The site on this target, a WD40 repeat domain-containing protein from an unclassified Endozoicomonas, poses a mixed chemical problem. Its β-strands present nonpolar side chains and free backbone groups, with both basic and acidic residues nearby. A binder has to cover the nonpolar surface while accommodating the polar groups around it.

The target sequence, possibly one domain of the protein, is: MIVSDDGTAKISSLQTDGSWKLKANIVHQDKVLSASFSADACHVVTASIDGVVKIYGLQANGSWLQKAAIQKKTEFTAASFSADSRNVVTVSRDNKVRITELRKKD

The starting design, a 69-residue minibinder, is: MSPFERFYYMHRDQDVSAEELIRFFKENFGSDKFKEPEKAARFAKFLAVNLEKFEGMVFEDIEREFDAQ

In the starting model, the binder loop spanning R12 to V16 hydrogen-bonds to the backbone of target V97 and I99, and the binder's third helix lies over target V89, V91 and V97. All structures and binding changes described here are computed, not measured in the laboratory. Each trial makes one mutation in the baseline, the best design up to that point.

## Trial 1: position 12

The first mutation is R to E at position 12, where the binder's loop arginine forms a salt bridge with target E101. It is predicted to be very harmful to binding. No reliable complex emerges, plausibly because an attraction is replaced by repulsion between carboxylates.

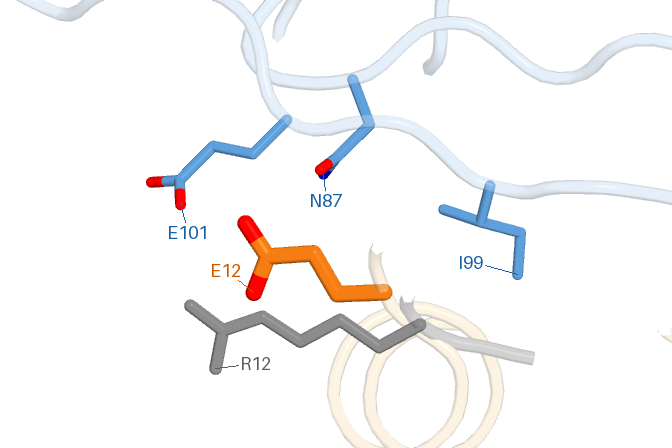
R to E at position 12 near target N87, I99 and E101, with the old side chain gray, the new one orange and target residues blue. Throughout, dashed lines are the polar contacts of just the one model drawn; only those that persist from model to model count as bonds in the text.

## Trial 2: position 45

K to M at position 45 alters a third-helix lysine that lies against target A78, V89 and V91 and hydrogen-bonds to S80. The variant roughly matches the baseline in predicted binding. Methionine keeps the nonpolar contacts and touches A79 and S80, while binder D13 gains a backbone hydrogen bond to R98. The added contacts may offset the lost bond to S80. K45 is retained.

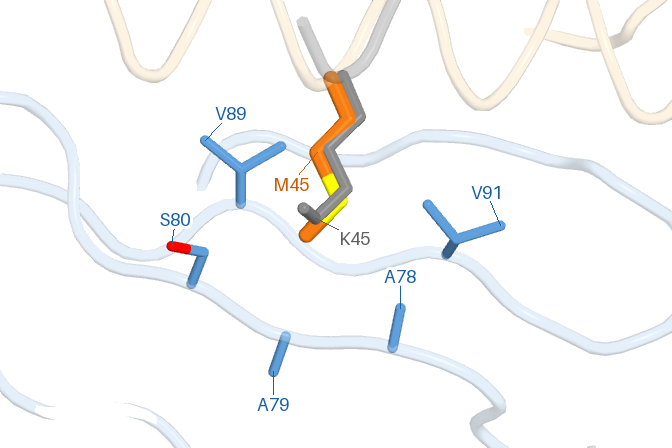
K to M at position 45, with target A78, A79, S80, V89 and V91.

## Trial 3: position 14

Q to I at position 14 replaces a loop glutamine that only grazes target V97 and R98. Affinity is estimated to be far below the baseline's. The binder cannot be placed with confidence, which such slight contacts do not explain; a β-branched residue may distort the loop.

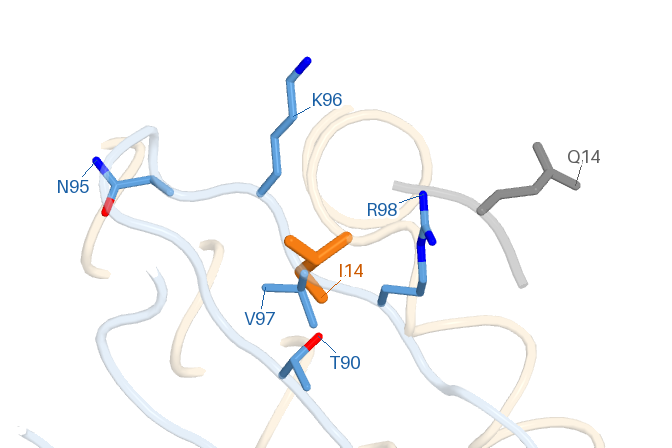
Q to I at position 14, overlaid on the baseline pose, with target T90, N95, K96, V97 and R98.

## Trial 4: position 15

Binder D15, in the same loop, forms salt bridges with target K72 and R98 and rests against K96. After D to N at position 15, predicted affinity is much lower. The binding mode becomes uncertain. Asparagine is nearly the same size but neutral, so the lost charge is the likely cause.

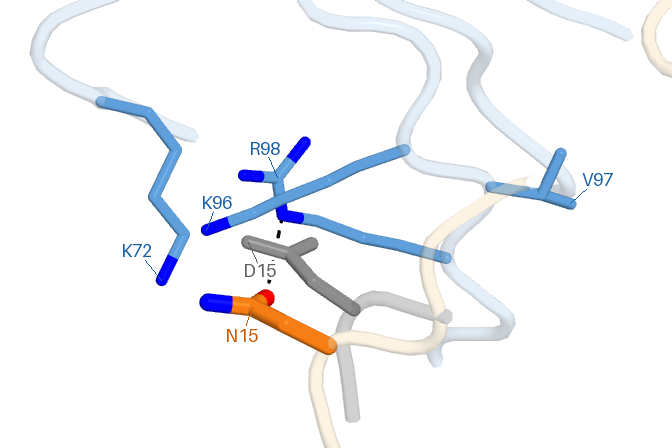
D to N at position 15, with target K72, K96, V97 and R98.

## Trial 5: position 18

A to Q at position 18 enlarges a second-helix residue in marginal contact with target N95. The prediction marks it a heavy loser for binding. No dependable model of the complex results, and a lack of room beside N95 is only one possible explanation.

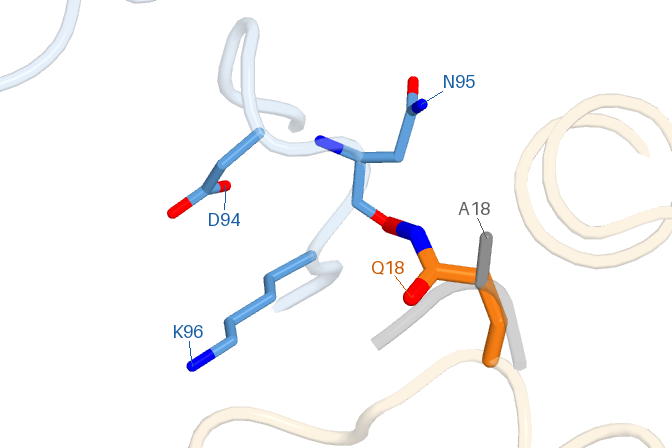
A to Q at position 18, with target D94, N95 and K96.

## Trial 6: position 44

A to I at position 44 changes a third-helix alanine that sits against target V97. The computed effect on binding is severely harmful. The variant finds no convincing placement, suggesting that isoleucine is too bulky for this close approach.

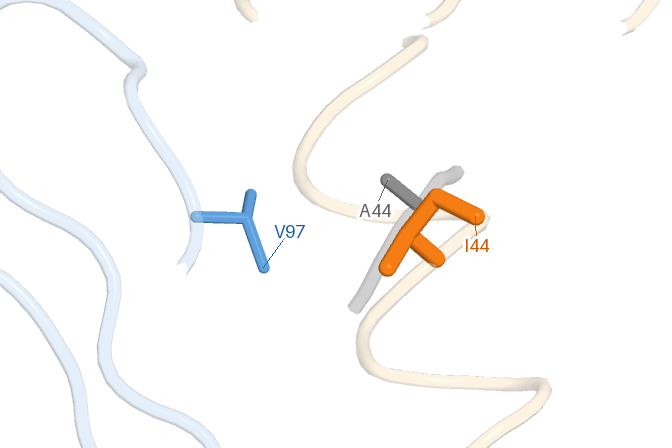
A to I at position 44, with target V97.

## Trial 7: position 15

D to Q at position 15 puts a longer, neutral side chain where aspartate pairs with target K72 and R98. It underperforms the baseline by a wide predicted margin. As with asparagine, the complex is poorly defined, strengthening the inference that the negative charge matters.

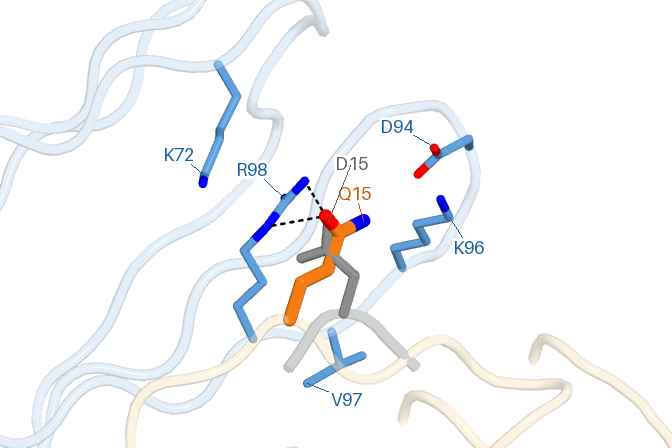
D to Q at position 15, with target K72, D94, K96, V97 and R98.

## Trial 8: position 41

A to L at position 41 enlarges a third-helix residue that touches target N95. Estimated affinity is close to the baseline's. Leucine also reaches K96, and binder A18 gains a backbone hydrogen bond with N95. However, binder P37 leaves N95 and binder D15 approaches the like-charged target D94, so gains and losses may cancel. A41 stays.

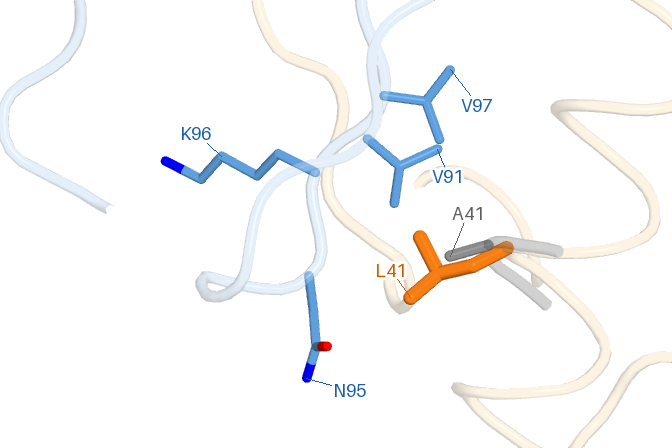
A to L at position 41, with target V91, N95, K96 and V97.

## Trial 9: position 41

After A to F at position 41, the same alanine beside target N95, predicted affinity falls sharply. No well-defined complex forms. The rigid ring probably needs more space than leucine can find here.

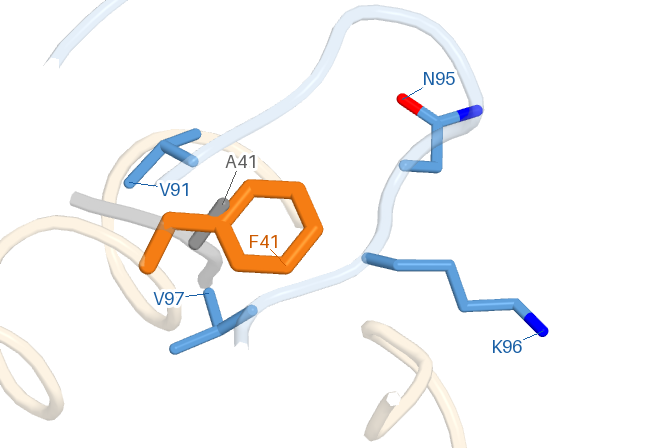
A to F at position 41, with target V91, N95, K96 and V97.

## Trial 10: position 44

A to L at position 44 offers target V97 another large nonpolar partner in place of alanine. In the model it is a loser for binding, though less drastically than isoleucine. Leucine still contacts V97, and binder R12 now touches I99. Extra bulk probably strains the fit, with leucine's lack of β-branching softening the penalty.

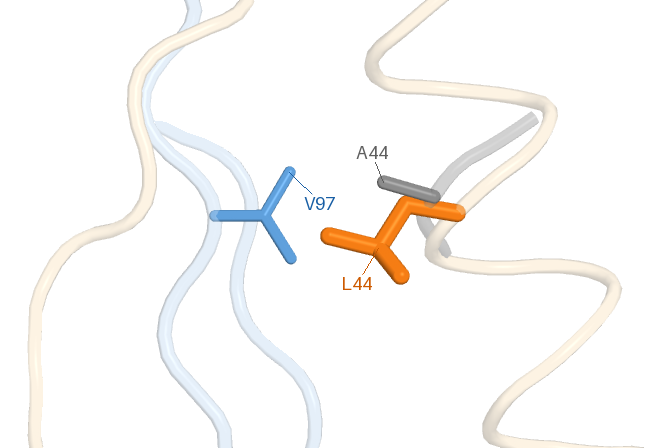
A to L at position 44, with target V97.

## Trial 11: position 17

S to D at position 17 changes a loop serine that brushes target N95 and K96. It is predicted to be beneficial for binding. Aspartate settles against K96, while binder P37 loses contact with N95. No salt bridge is seen, but a negative charge plausibly suits this basic patch. The baseline now includes D17.

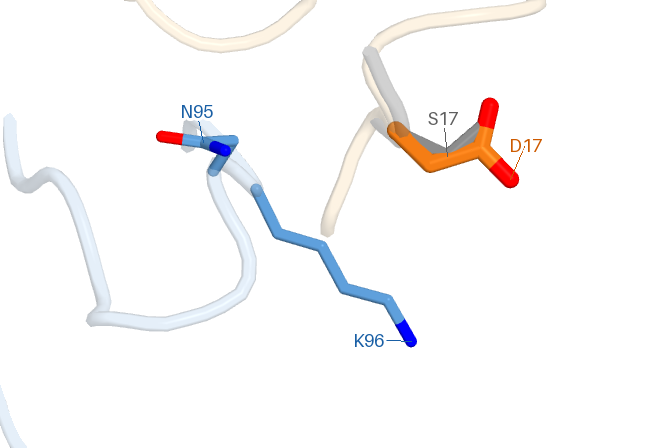
S to D at position 17, with target N95 and K96.

## Trial 12: position 38

E to Y at position 38 replaces a third-helix glutamate that scarcely reaches target N95. The variant stands far below the baseline in predicted binding. Tyrosine is equally peripheral, and binder P37 returns to N95. Binder H11, however, loses its packing against V97 and I99 and its backbone bond with I99. That distant loss may account for the drop, though its link to the tyrosine is unclear.

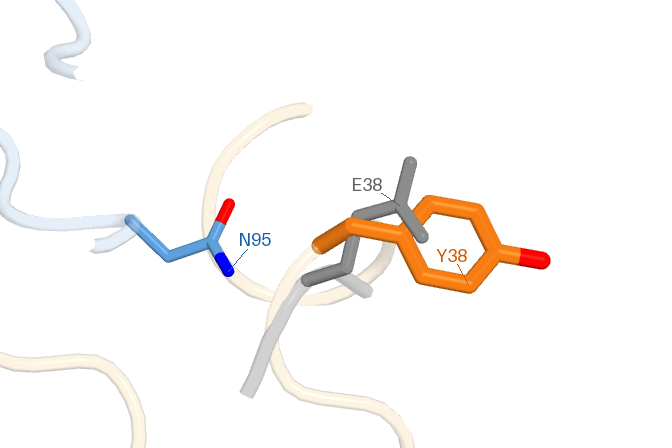
E to Y at position 38, with target N95.

## Trial 13: position 11

H to L at position 11 changes the first-helix histidine that, in the baseline, contacts target V97 and I99 and pairs with the I99 backbone. Affinity is estimated to be higher than the baseline's. Leucine preserves these interactions, and binder L21 recovers a contact with V97 seen in the starting model. A nonpolar side chain likely matches this surface better than an imidazole. L11 joins D17 in the baseline.

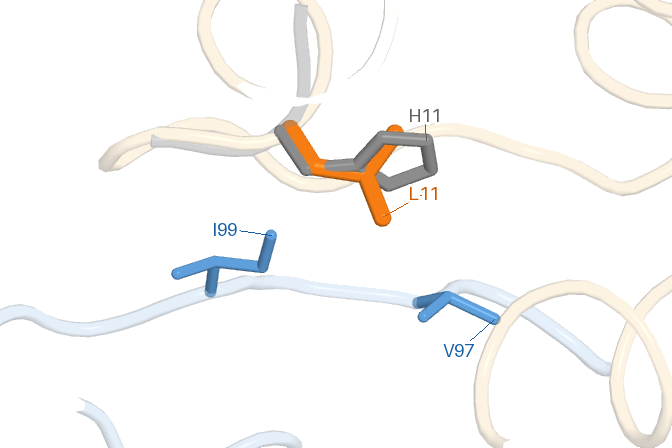
H to L at position 11, with target V97 and I99.

## Trial 14: position 44

After A to R at position 44, where alanine faces target V97, computed affinity is far lower. The binder's position is left unresolved. Arginine brings charge as well as bulk to a nonpolar contact, and bulk is the probable common fault of the substitutions here.

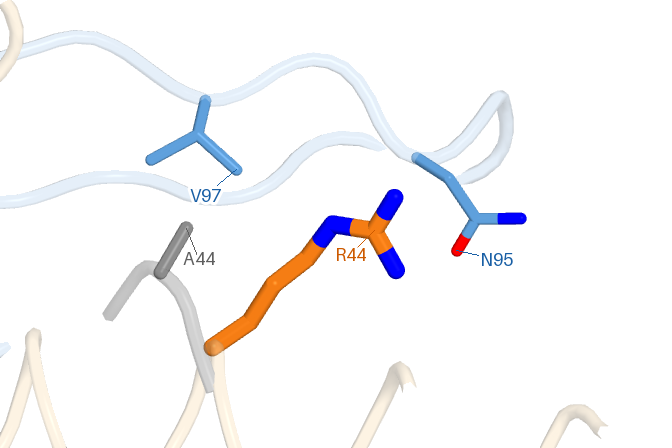
A to R at position 44, overlaid on the baseline pose, with target N95 and V97.

## Trial 15: position 11

L to V at position 11 shortens the side chain lying across target V97 and I99. The prediction makes it a loser for binding. Valine keeps the packing and backbone bond with I99 but no longer reaches V97, implying that length matters alongside nonpolar character. L11 remains.

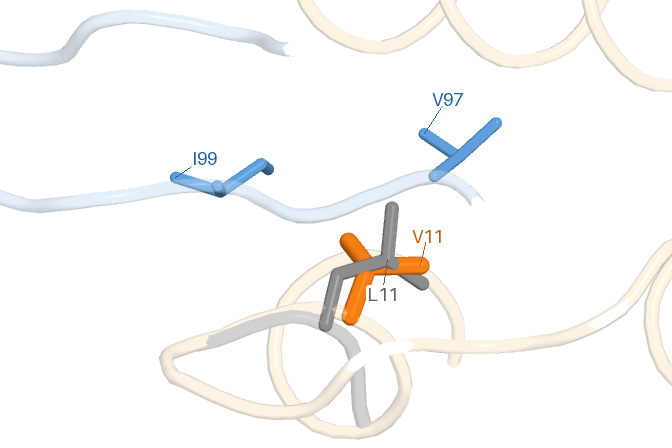
L to V at position 11, with target V97 and I99.

## Trial 16: position 38

E to K at position 38 reverses the charge of the residue at the fringe of target N95. The change is predicted to be inconsequential for binding. Lysine makes the same slight contact, so the earlier tyrosine result probably does not reflect the loss of negative charge. E38 is kept.

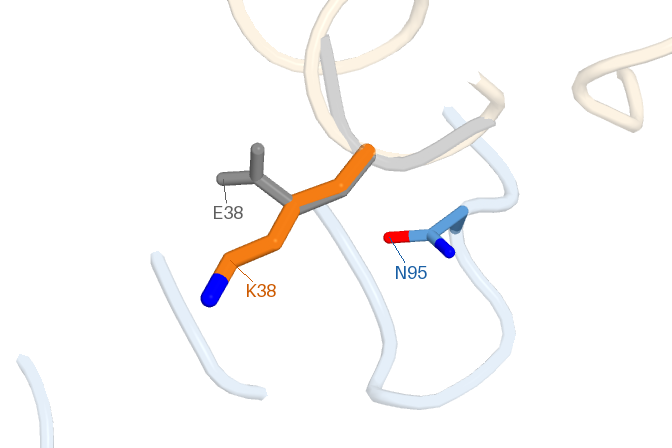
E to K at position 38, with target N95.

## Trial 17: position 12

R to Y at position 12 removes the arginine that pairs with target E101. Predicted binding is about level with the baseline. Tyrosine lies against E101 and hydrogen-bonds to it. A neutral donor thus seems able to stand in for the salt bridge, whereas glutamate could not. R12 is retained.

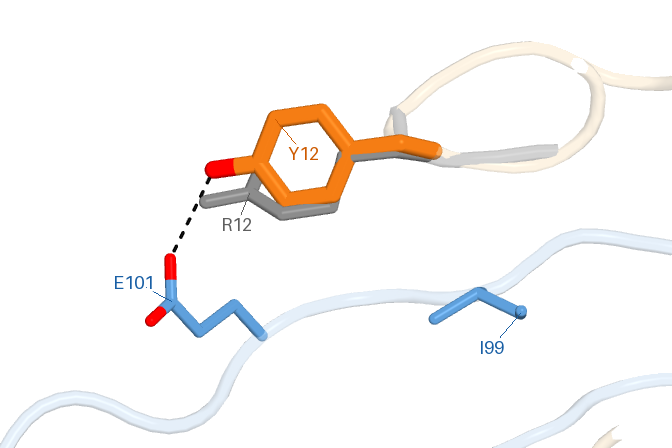
R to Y at position 12, with target I99 and E101.

## Trial 18: position 41

A to L at position 41, beside target N95, is now tested in a baseline carrying L11 and D17. Estimated affinity is lower than the baseline's. Leucine contacts N95 and V97, and binder A18 again bonds to the N95 backbone, but binder A44 loses contact with V97. Leucine may displace it, and the contrast with trial 8 suggests that tolerance depends on the surrounding sequence. A41 stays.

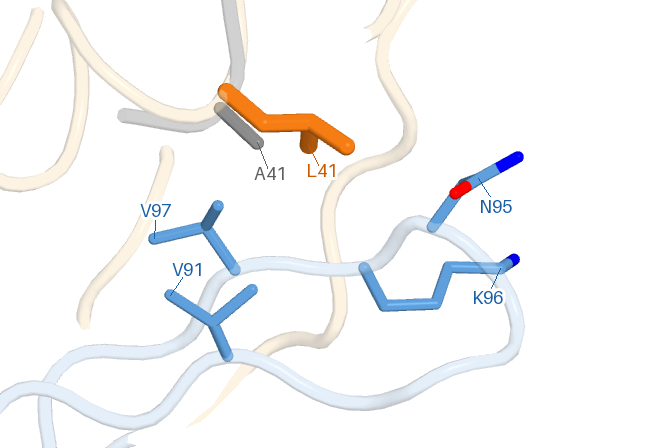
A to L at position 41, with target V91, N95, K96 and V97.

## The final design and the target's preferences

The best design carries S to D at position 17 and H to L at position 11. Its interface is confidently modelled, and it is predicted to bind far better than the starting design.

Its sequence is: MSPFERFYYMLRDQDVDAEELIRFFKENFGSDKFKEPEKAARFAKFLAVNLEKFEGMVFEDIEREFDAQ

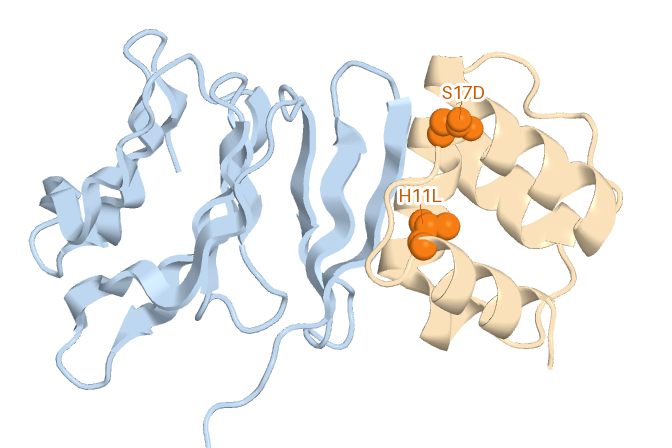
The final complex, with the target pale blue, the binder pale orange and the side chains that differ from the start as orange spheres.

The predictions favor a binder that follows the target strand from N95 to E101, with binder residues 11, 13 and 16 pairing with the backbone of V97 and I99. Position 11 does best with a nonpolar side chain long enough to reach both, such as leucine. Aspartate is favored at position 15, facing target K72 and R98, and at position 17, beside K96. Position 12 accepts arginine or tyrosine as a hydrogen-bond donor to E101. On the third helix, alanine is preferred at position 44 and is the safest choice at 41, while lysine or methionine at 45 covers target A78, V89 and V91.

The predictions disfavor an acid opposite E101, neutral amides at position 15, and added bulk at 44 or an aromatic ring at 41. They also warn against isoleucine at 14, glutamine at 18 and tyrosine at 38, even though the original residues there make little contact with the target.